The target is a DUF3310 domain-containing protein from Bifidobacteriaceae. The site covers a helical surface and an adjoining loop, where lysines and arginines sit among aromatic side chains, a methionine and a few acidic residues.

Target sequence: MSTPEYYKYDDGETHFECFDISRYYSGDWARVIQYVFRWQKKGGVEDLEKALACAKDARGNGMTPHPIIKSHILRRTINKKLYILWTQDFSNASKVWKNIKMHYDATDEVIDALEEMIRGAK

The starting design is a three-helix minibinder of 84 residues: GLEEIRRHLAEIRRLYPELAEAYRRYKASGRRDRALKKRVFDVDEQLWHQFMQALTLIEAVGSGSDPDVREVEQKSDAVYDLAE

Co-folded model of the target and the binder:
Amino acid sequence: MSTPEYYKYDDGETHFECFDISRYYSGDWARVIQYVFRWQKKGGVEDLEKALACAKDARGNGMTPHPIIKSHILRRTINKKLYILWTQDFSNASKVWKNIKMHYDATDEVIDALEEMIRGAK
Amino acid sequence: GLEEIRRHLAEIRRLYPELAEAYRRYKASGRRDRALKKRVFDVDEQLWHQFMQALTLIEAVGSGSDPDVREVEQKSDAVYDLAE
């Protein structure tokens, strides 16, 4: 099955899908990544609100925005993709992408970024 | 080229111990001090730029045999352990 266009990143030089990042995170954080990745092309502000709900649920359960893999090679590739999303301000979400890279204790920073994005989109 | 990779490595060598110390201080505070947390984030962001610039150049060369290239790769892998 082909990936929807709203889950594809392509700048002519680098190509990847949202799932190349999100599959390596816990359930709530995977959904945060997916909603933020697609929001401008699909759900709009409602997707940001869903992301915020997932991040708050993760906070309540003590789950940090930490990839659940130990492979150094995979960590490098995930970090390269997040770096691209951050530096390109993909989906107007640079503050989310840079804080998803922090392996622990960045949950509040992601929540703050999502709240800021929601305010700016309304 | 290798000369540009080495310029990034010089910054990595400067920043990596700064990040290690910032994490140490932040962890010692019980991970609650906001100024120490901000320091960790600021140094990590700078180091992340240097790693990604260097690693992109290394990919273009297609070889990891140079000791300086190996150091960039080794430090980029080890940085994940600093947060522990």

All structures and binding effects here, however believable, are computed predictions rather than measurements. Each candidate is compared with the parent, meaning the best design so far.

The first candidate changes binder helix 2 with Lys37 to Arg, Phe41 to Arg and His49 to Phe. Lys37 bonds to the target's Asp105 backbone and Glu109, Phe41 rests on target Met102, Ala106 and Glu109, and His49 meets target Tyr83 and Trp86. It ranks far worse. No reliable pose emerges, so the cause is uncertain, though arginine may suit the partly nonpolar patch under Phe41 poorly.

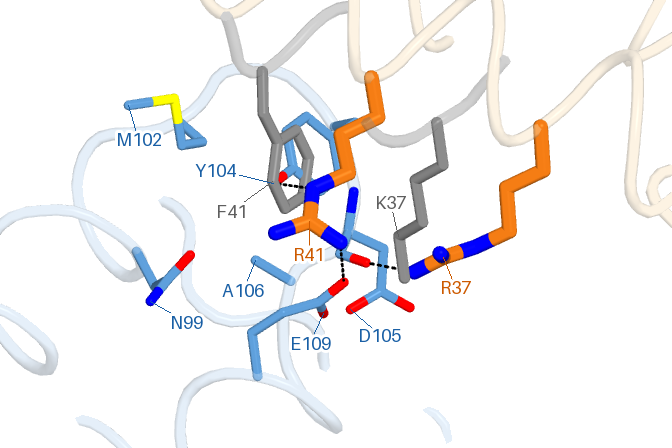
Phe41 to Arg and Lys37 to Arg near target Met102, Asp105 and Glu109, with old side chains gray, new ones orange and target residues blue. Dashes in these pictures mark polar contacts in a single prediction; the text counts only contacts that most of the models share.

Next come Met52 to Glu and Gln53 to His, also in helix 2. Met52 lies against target Lys80 and Tyr83, while Gln53 only grazes that tyrosine. The pair ranks much worse. Glu52 keeps the lysine contact but loses the tyrosine, and His53 has no lasting partner. A carboxylate is probably a poor substitute for methionine beside an aromatic ring.

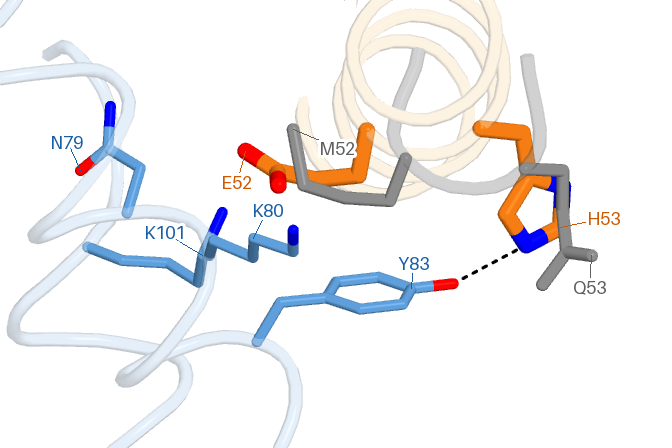
Met52 to Glu and Gln53 to His beside target Lys80 and Tyr83.

Trp48 to Met and His49 to Pro alter the middle of that helix. Trp48 spreads across target Leu82, Tyr83, Trp86, Lys98 and Lys101, and His49 hydrogen-bonds to target Tyr83. This candidate ranks about the same, so the parent stays. Met48 retains only target Lys101, and Pro49 leans on Tyr83. New bonds from binder Glu84 to target Arg75 and Tyr104 may compensate, but the tolerance is surprising, since proline usually strains a helix.

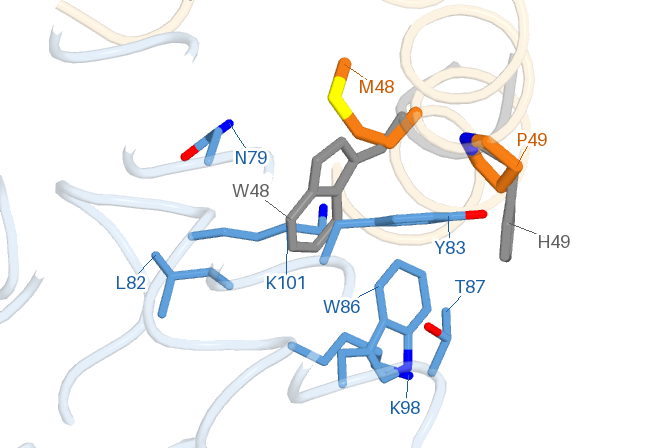
Trp48 to Met and His49 to Pro with target Tyr83, Trp86 and Lys101.

Another candidate combines Trp48 to Glu with Glu73 to Asp and Tyr80 to Val in helix 3. Trp48 covers the target's aromatic patch, Glu73 brushes target Arg76, and Tyr80 engages target Arg75, Asn79 and His103. The result ranks far worse. Glu48 and Asp73 form salt bridges with target Lys101 and Arg76 respectively, but Val80 hardly reaches the surface. The lost aromatic packing and hydrogen bonds plausibly outweigh the new charge pairs.

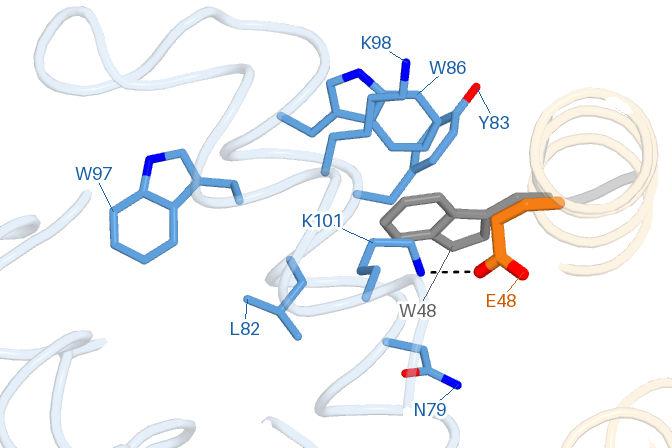
Trp48 to Glu among target Tyr83, Trp86, Lys98 and Lys101.

Lys37 to Arg, Trp48 to Tyr and Met52 to Glu replace residues that contact target Glu109, Trp86 and Tyr83 respectively, among others. Together they rank far worse. The binder shifts, placing Tyr48 against target Asn79, Lys101 and His103, while Arg37 touches Glu109 without a salt bridge. Glu52 pairs with target Arg76 as binder Asp77 loses that pairing, suggesting that the new acid pulls the helix out of register.

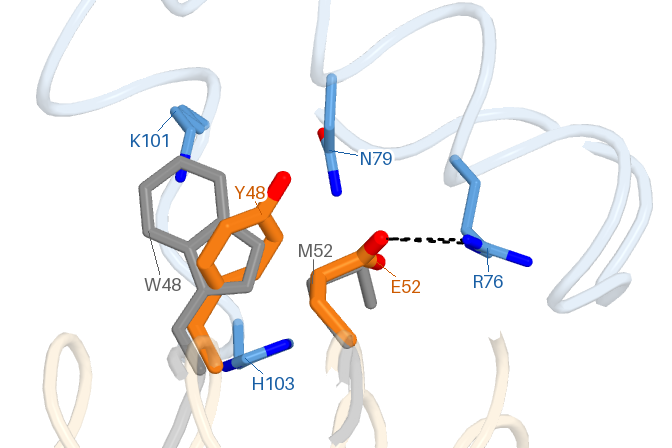
Trp48 to Tyr and Met52 to Glu near target Arg76, Asn79 and Lys101, with the old binder overlaid on the new pose.

Lys27 to Arg and Arg31 to Phe lie in helix 1 and the following loop. Lys27 has no regular target partner, and Arg31 just reaches target Asp105. The ranking is essentially unchanged. Neither new side chain settles on the target, as might be expected at the rim of an interface.

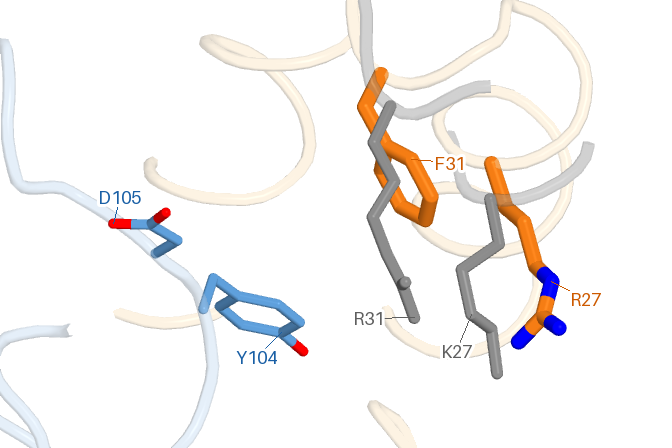
Arg31 to Phe and Lys27 to Arg with target Tyr104 and Asp105.

A related candidate pairs Lys27 to Arg with Arg31 to Tyr, again replacing the faint contact with target Asp105. It ranks level with the parent. The added hydroxyl finds no steady target partner, nor does Arg27, and the starting design remains the parent.

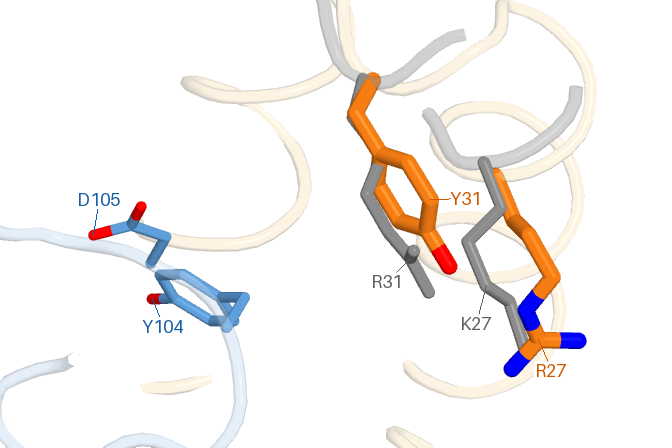
Arg31 to Tyr and Lys27 to Arg with target Tyr104 and Asp105.

Glu73 to Leu and Glu84 to Gln remove acids from helix 3 and the binder's C terminus. Glu73 only skims target Arg76, and Glu84 has no persistent contact. This candidate ranks better, and both mutations are carried forward. Leu73 packs against target Arg76, probably using the arginine's hydrocarbon stem, while Gln84 lies on target Tyr104 and hydrogen-bonds to it. Either or both could explain the gain.

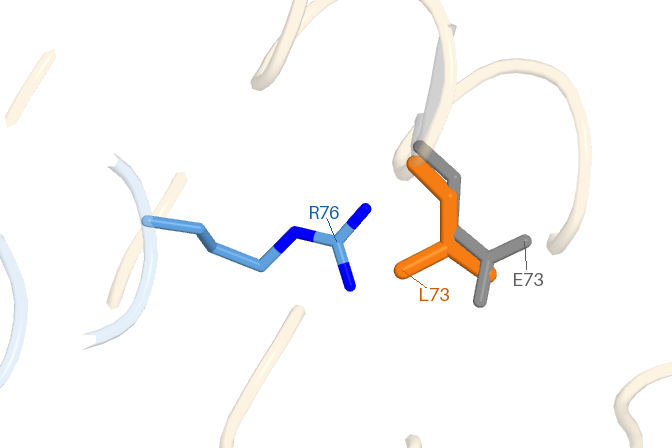
Glu73 to Leu beside target Arg76.

On this parent come Arg31 to Lys, Met52 to Thr and Tyr80 to Met. Arg31 now forms a salt bridge with target Asp105, Met52 sits on target Lys80 and Tyr83, and Tyr80 contacts target Arg75 and Asn79. The combination ranks far worse and yields no dependable pose. Threonine's short reach and the loss of tyrosine's ring and hydroxyl are both possible causes.

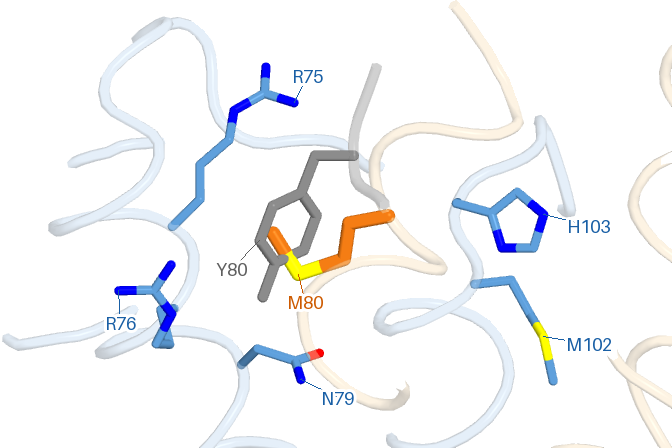
Tyr80 to Met with target Arg75, Asn79 and His103.

Phe41 to Tyr adds a hydroxyl to the ring lying on target Ala106 and Glu109, while Asp81 to Glu lengthens a helix 3 residue with no stable target contact. The candidate ranks worse. Tyr41 leaves that patch and only grazes target Asn99 and Tyr104, and Glu81 remains unengaged. The hydroxyl is the likelier problem, as a snug site may offer it neither room nor a partner.

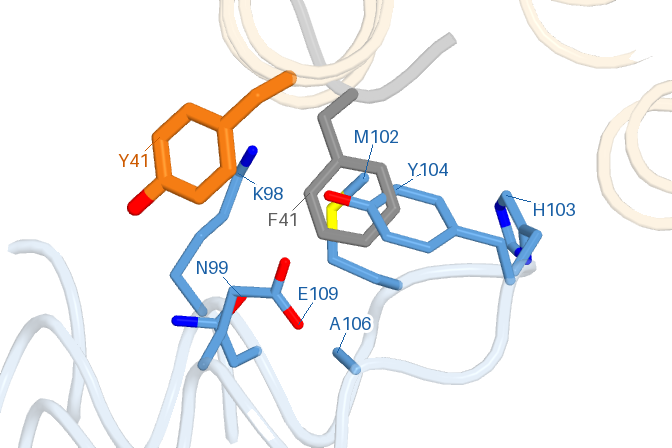
Phe41 to Tyr near target Asn99, Tyr104, Ala106 and Glu109.

Tyr26 to His, Glu59 to Lys and Leu73 to Phe involve all three helices. Tyr26 hydrogen-bonds to target Asp105, Glu59 pairs with target Lys80, and Leu73 rests on target Arg76. This set ranks much worse. His26 switches to target Tyr104 and Phe73 stays on the arginine, but Lys59 loses contact. Replacing an acid with a base opposite a lysine probably contributes.

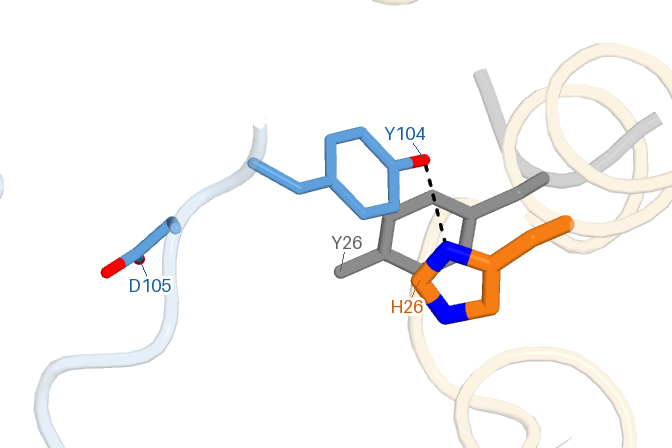
Tyr26 to His beside target Tyr104 and Asp105.

The next mutations are Arg31 to Lys, Gln53 to Ile and Leu55 to Trp. Arg31 pairs with target Asp105, Gln53 brushes target Tyr83, and Leu55 in helix 2 has no steady target contact. They rank far worse. Trp55 reaches target Arg76 and Asn79, but Lys31 and Ile53 disengage, and binder Trp48 loses target Lys98. The missing salt bridge or the added bulk could be responsible.

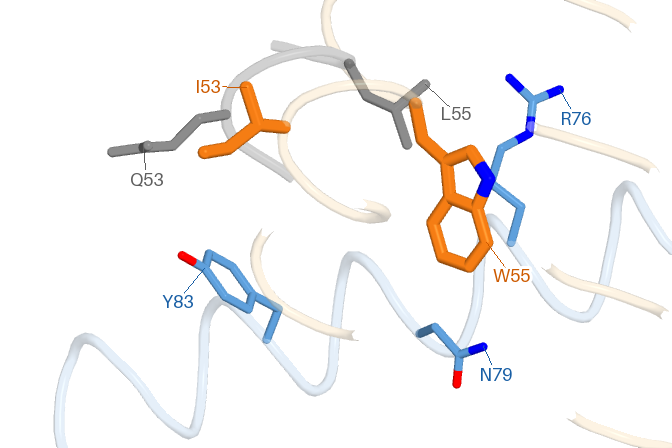
Leu55 to Trp and Gln53 to Ile with target Arg76, Asn79 and Tyr83.

Tyr26 to Asn and Gln84 to Tyr change residues that hydrogen-bond to the target's loop, at Asp105 and Tyr104 respectively. The ranking is far worse. Asn26 scarcely reaches target Tyr104, and Tyr84 makes only glancing contact with target His66. The binder appears to give up its hold on the loop at both positions.

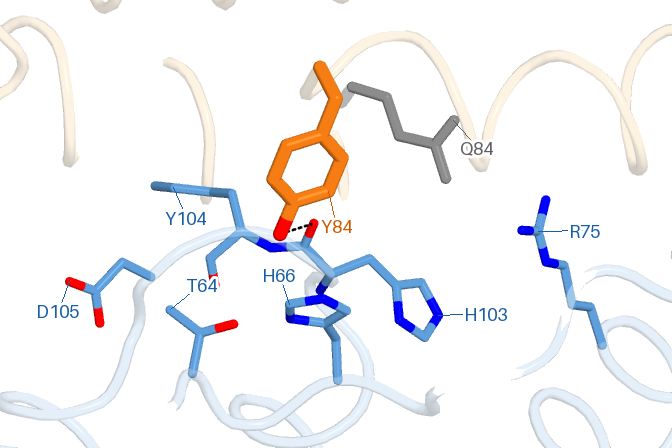
Gln84 to Tyr with target His66, Arg75 and Tyr104.

Leu55 to Arg, Glu59 to Lys and Leu73 to Ile follow. Leu55 has no regular target partner, whereas Glu59 meets target Lys80 and Leu73 meets target Arg76. Against the parent, this ranks far worse. Arg55 brings positive charge close to that arginine, Lys59 and Ile73 lose contact, and binder Trp48 sheds much of its packing. Repulsion from this basic stretch of the target is a reasonable explanation.

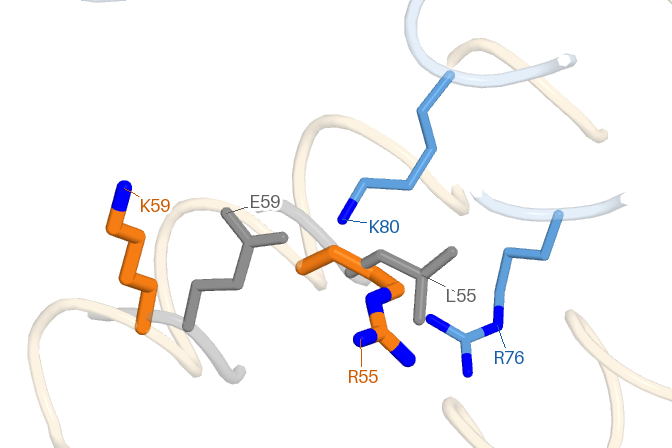
Leu55 to Arg and Glu59 to Lys with target Arg76 and Lys80.

Another helix 2 candidate carries Asp44 to Trp, Trp48 to Gln and Gln53 to His. Asp44 forms a salt bridge with target Lys101, Trp48 covers the patch around target Trp86, and Gln53 skims target Tyr83. It ranks better and becomes the parent, with all three mutations kept. Trp44 packs against target Trp86, Lys101 and Met102, while Gln48 touches the same tryptophan and hydrogen-bonds to the lysine. His53 remains marginal, and binder Tyr23 gains contacts with target Met102 and Asp105. Moving the large ring one helical turn seems to suit this surface, although no mutation can be credited alone.

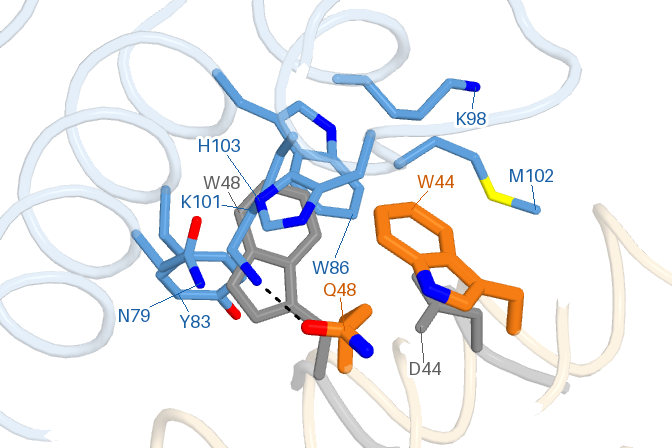
Trp48 to Gln and Asp44 to Trp among target Trp86, Lys101 and Met102.

Gln48 to Lys and His49 to Leu replace side chains that hydrogen-bond to target Lys101 and Tyr83 respectively, and that both touch target Trp86. The candidate ranks far worse. There is no trustworthy pose to inspect, but a lysine placed near target Lys101 could well be repelled.

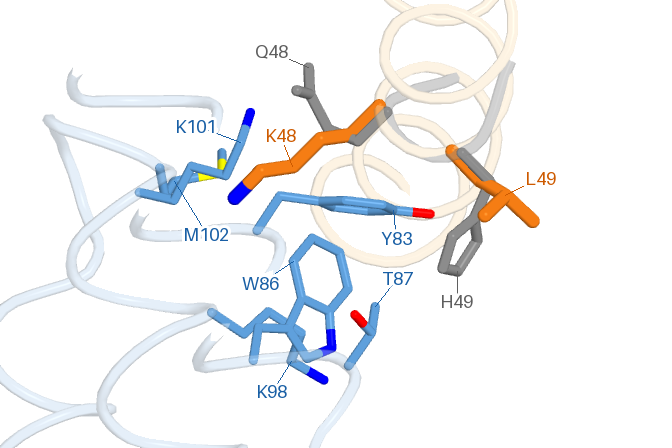
Gln48 to Lys and His49 to Leu, overlaid on the parent's pose, near target Tyr83, Trp86 and Lys101.

Trp44 to Glu, His49 to Val and Met52 to Glu alter residues that together cover target Lys80, Tyr83, Trp86, Lys101 and Met102. These mutations rank much worse. The binder moves, with Glu44 bonding to target His103 and the Tyr104 backbone, Val49 grazing target Met102, and Glu52 pairing with target Arg76 and Lys101. The new polar contacts apparently cannot replace the lost packing.

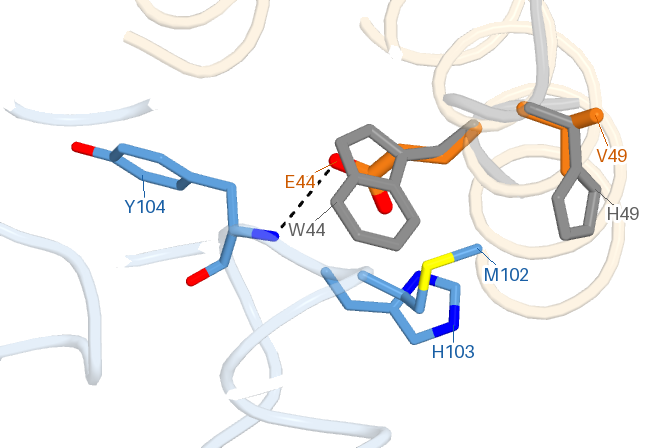
Trp44 to Glu and His49 to Val near target Met102, His103 and Tyr104, with the old binder overlaid on the new pose.

Trp44 to Ile, Glu45 to Trp and His49 to Leu change residues that all touch target Trp86. Glu45 also pairs with target Lys98, and His49 bonds to target Tyr83. The result ranks far worse. Ile44 lies on target Met102 and His103, Trp45 lies on target Lys98 and Met102, and of the three only Leu49 still meets Trp86. Binder Tyr23 also loses its recent contacts. A more hydrophobic face seems no substitute for the parent's fit and polar bonds.

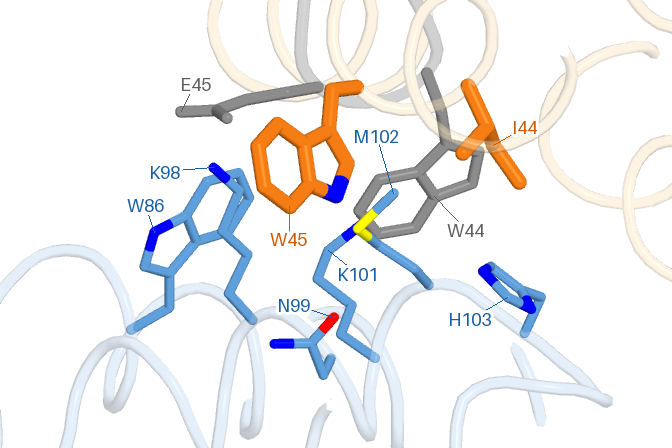
Trp44 to Ile and Glu45 to Trp with target Trp86, Lys98 and Met102.

The best design overall carries Asp44 to Trp, Trp48 to Gln, Gln53 to His, Glu73 to Leu and Glu84 to Gln. It ranks far better than the start, and its interface is predicted with confidence.

Final sequence: GLEEIRRHLAEIRRLYPELAEAYRRYKASGRRDRALKKRVFDVWEQLQHQFMHALTLIEAVGSGSDPDVREVLQKSDAVYDLAQ

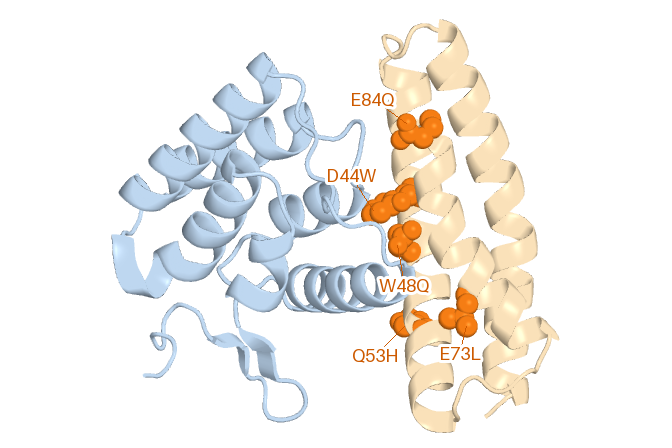
The final complex, with the target pale blue, the binder pale orange and side chains that differ from the start as orange spheres.

For this target, the predictions favor a nonpolar core along binder helix 2: Phe41 on target Met102 and Ala106, Trp44 on target Trp86, Lys101 and Met102, and Met52 on target Lys80 and Tyr83. Hydrogen-bonding Gln48 and His49 fit between them, though those positions tolerate some change. Acids at binder positions 45, 59 and 77 complement target Lys98, Lys80 and Arg76 respectively. In helix 3, the favored arrangement puts leucine at 73 against that arginine and tyrosine at 80 against target Asn79 and His103. Binder Tyr23, Tyr26, Arg31 and Lys37 supply rings and positive charge around target Asp105. Gln84 arrives with a gain, but its contact does not persist in the final model.

The predictions disfavor positive charge at binder positions 48, 55 and 59, glutamate or threonine at 52, tyrosine or arginine at 41, and smaller replacements for Tyr26, Trp44 or Tyr80. Because every candidate changes several residues, these preferences are inferences. The broader pattern is that new salt bridges do not rescue candidates that give up central packing, so the favored binder keeps that packing and places matching charges around it.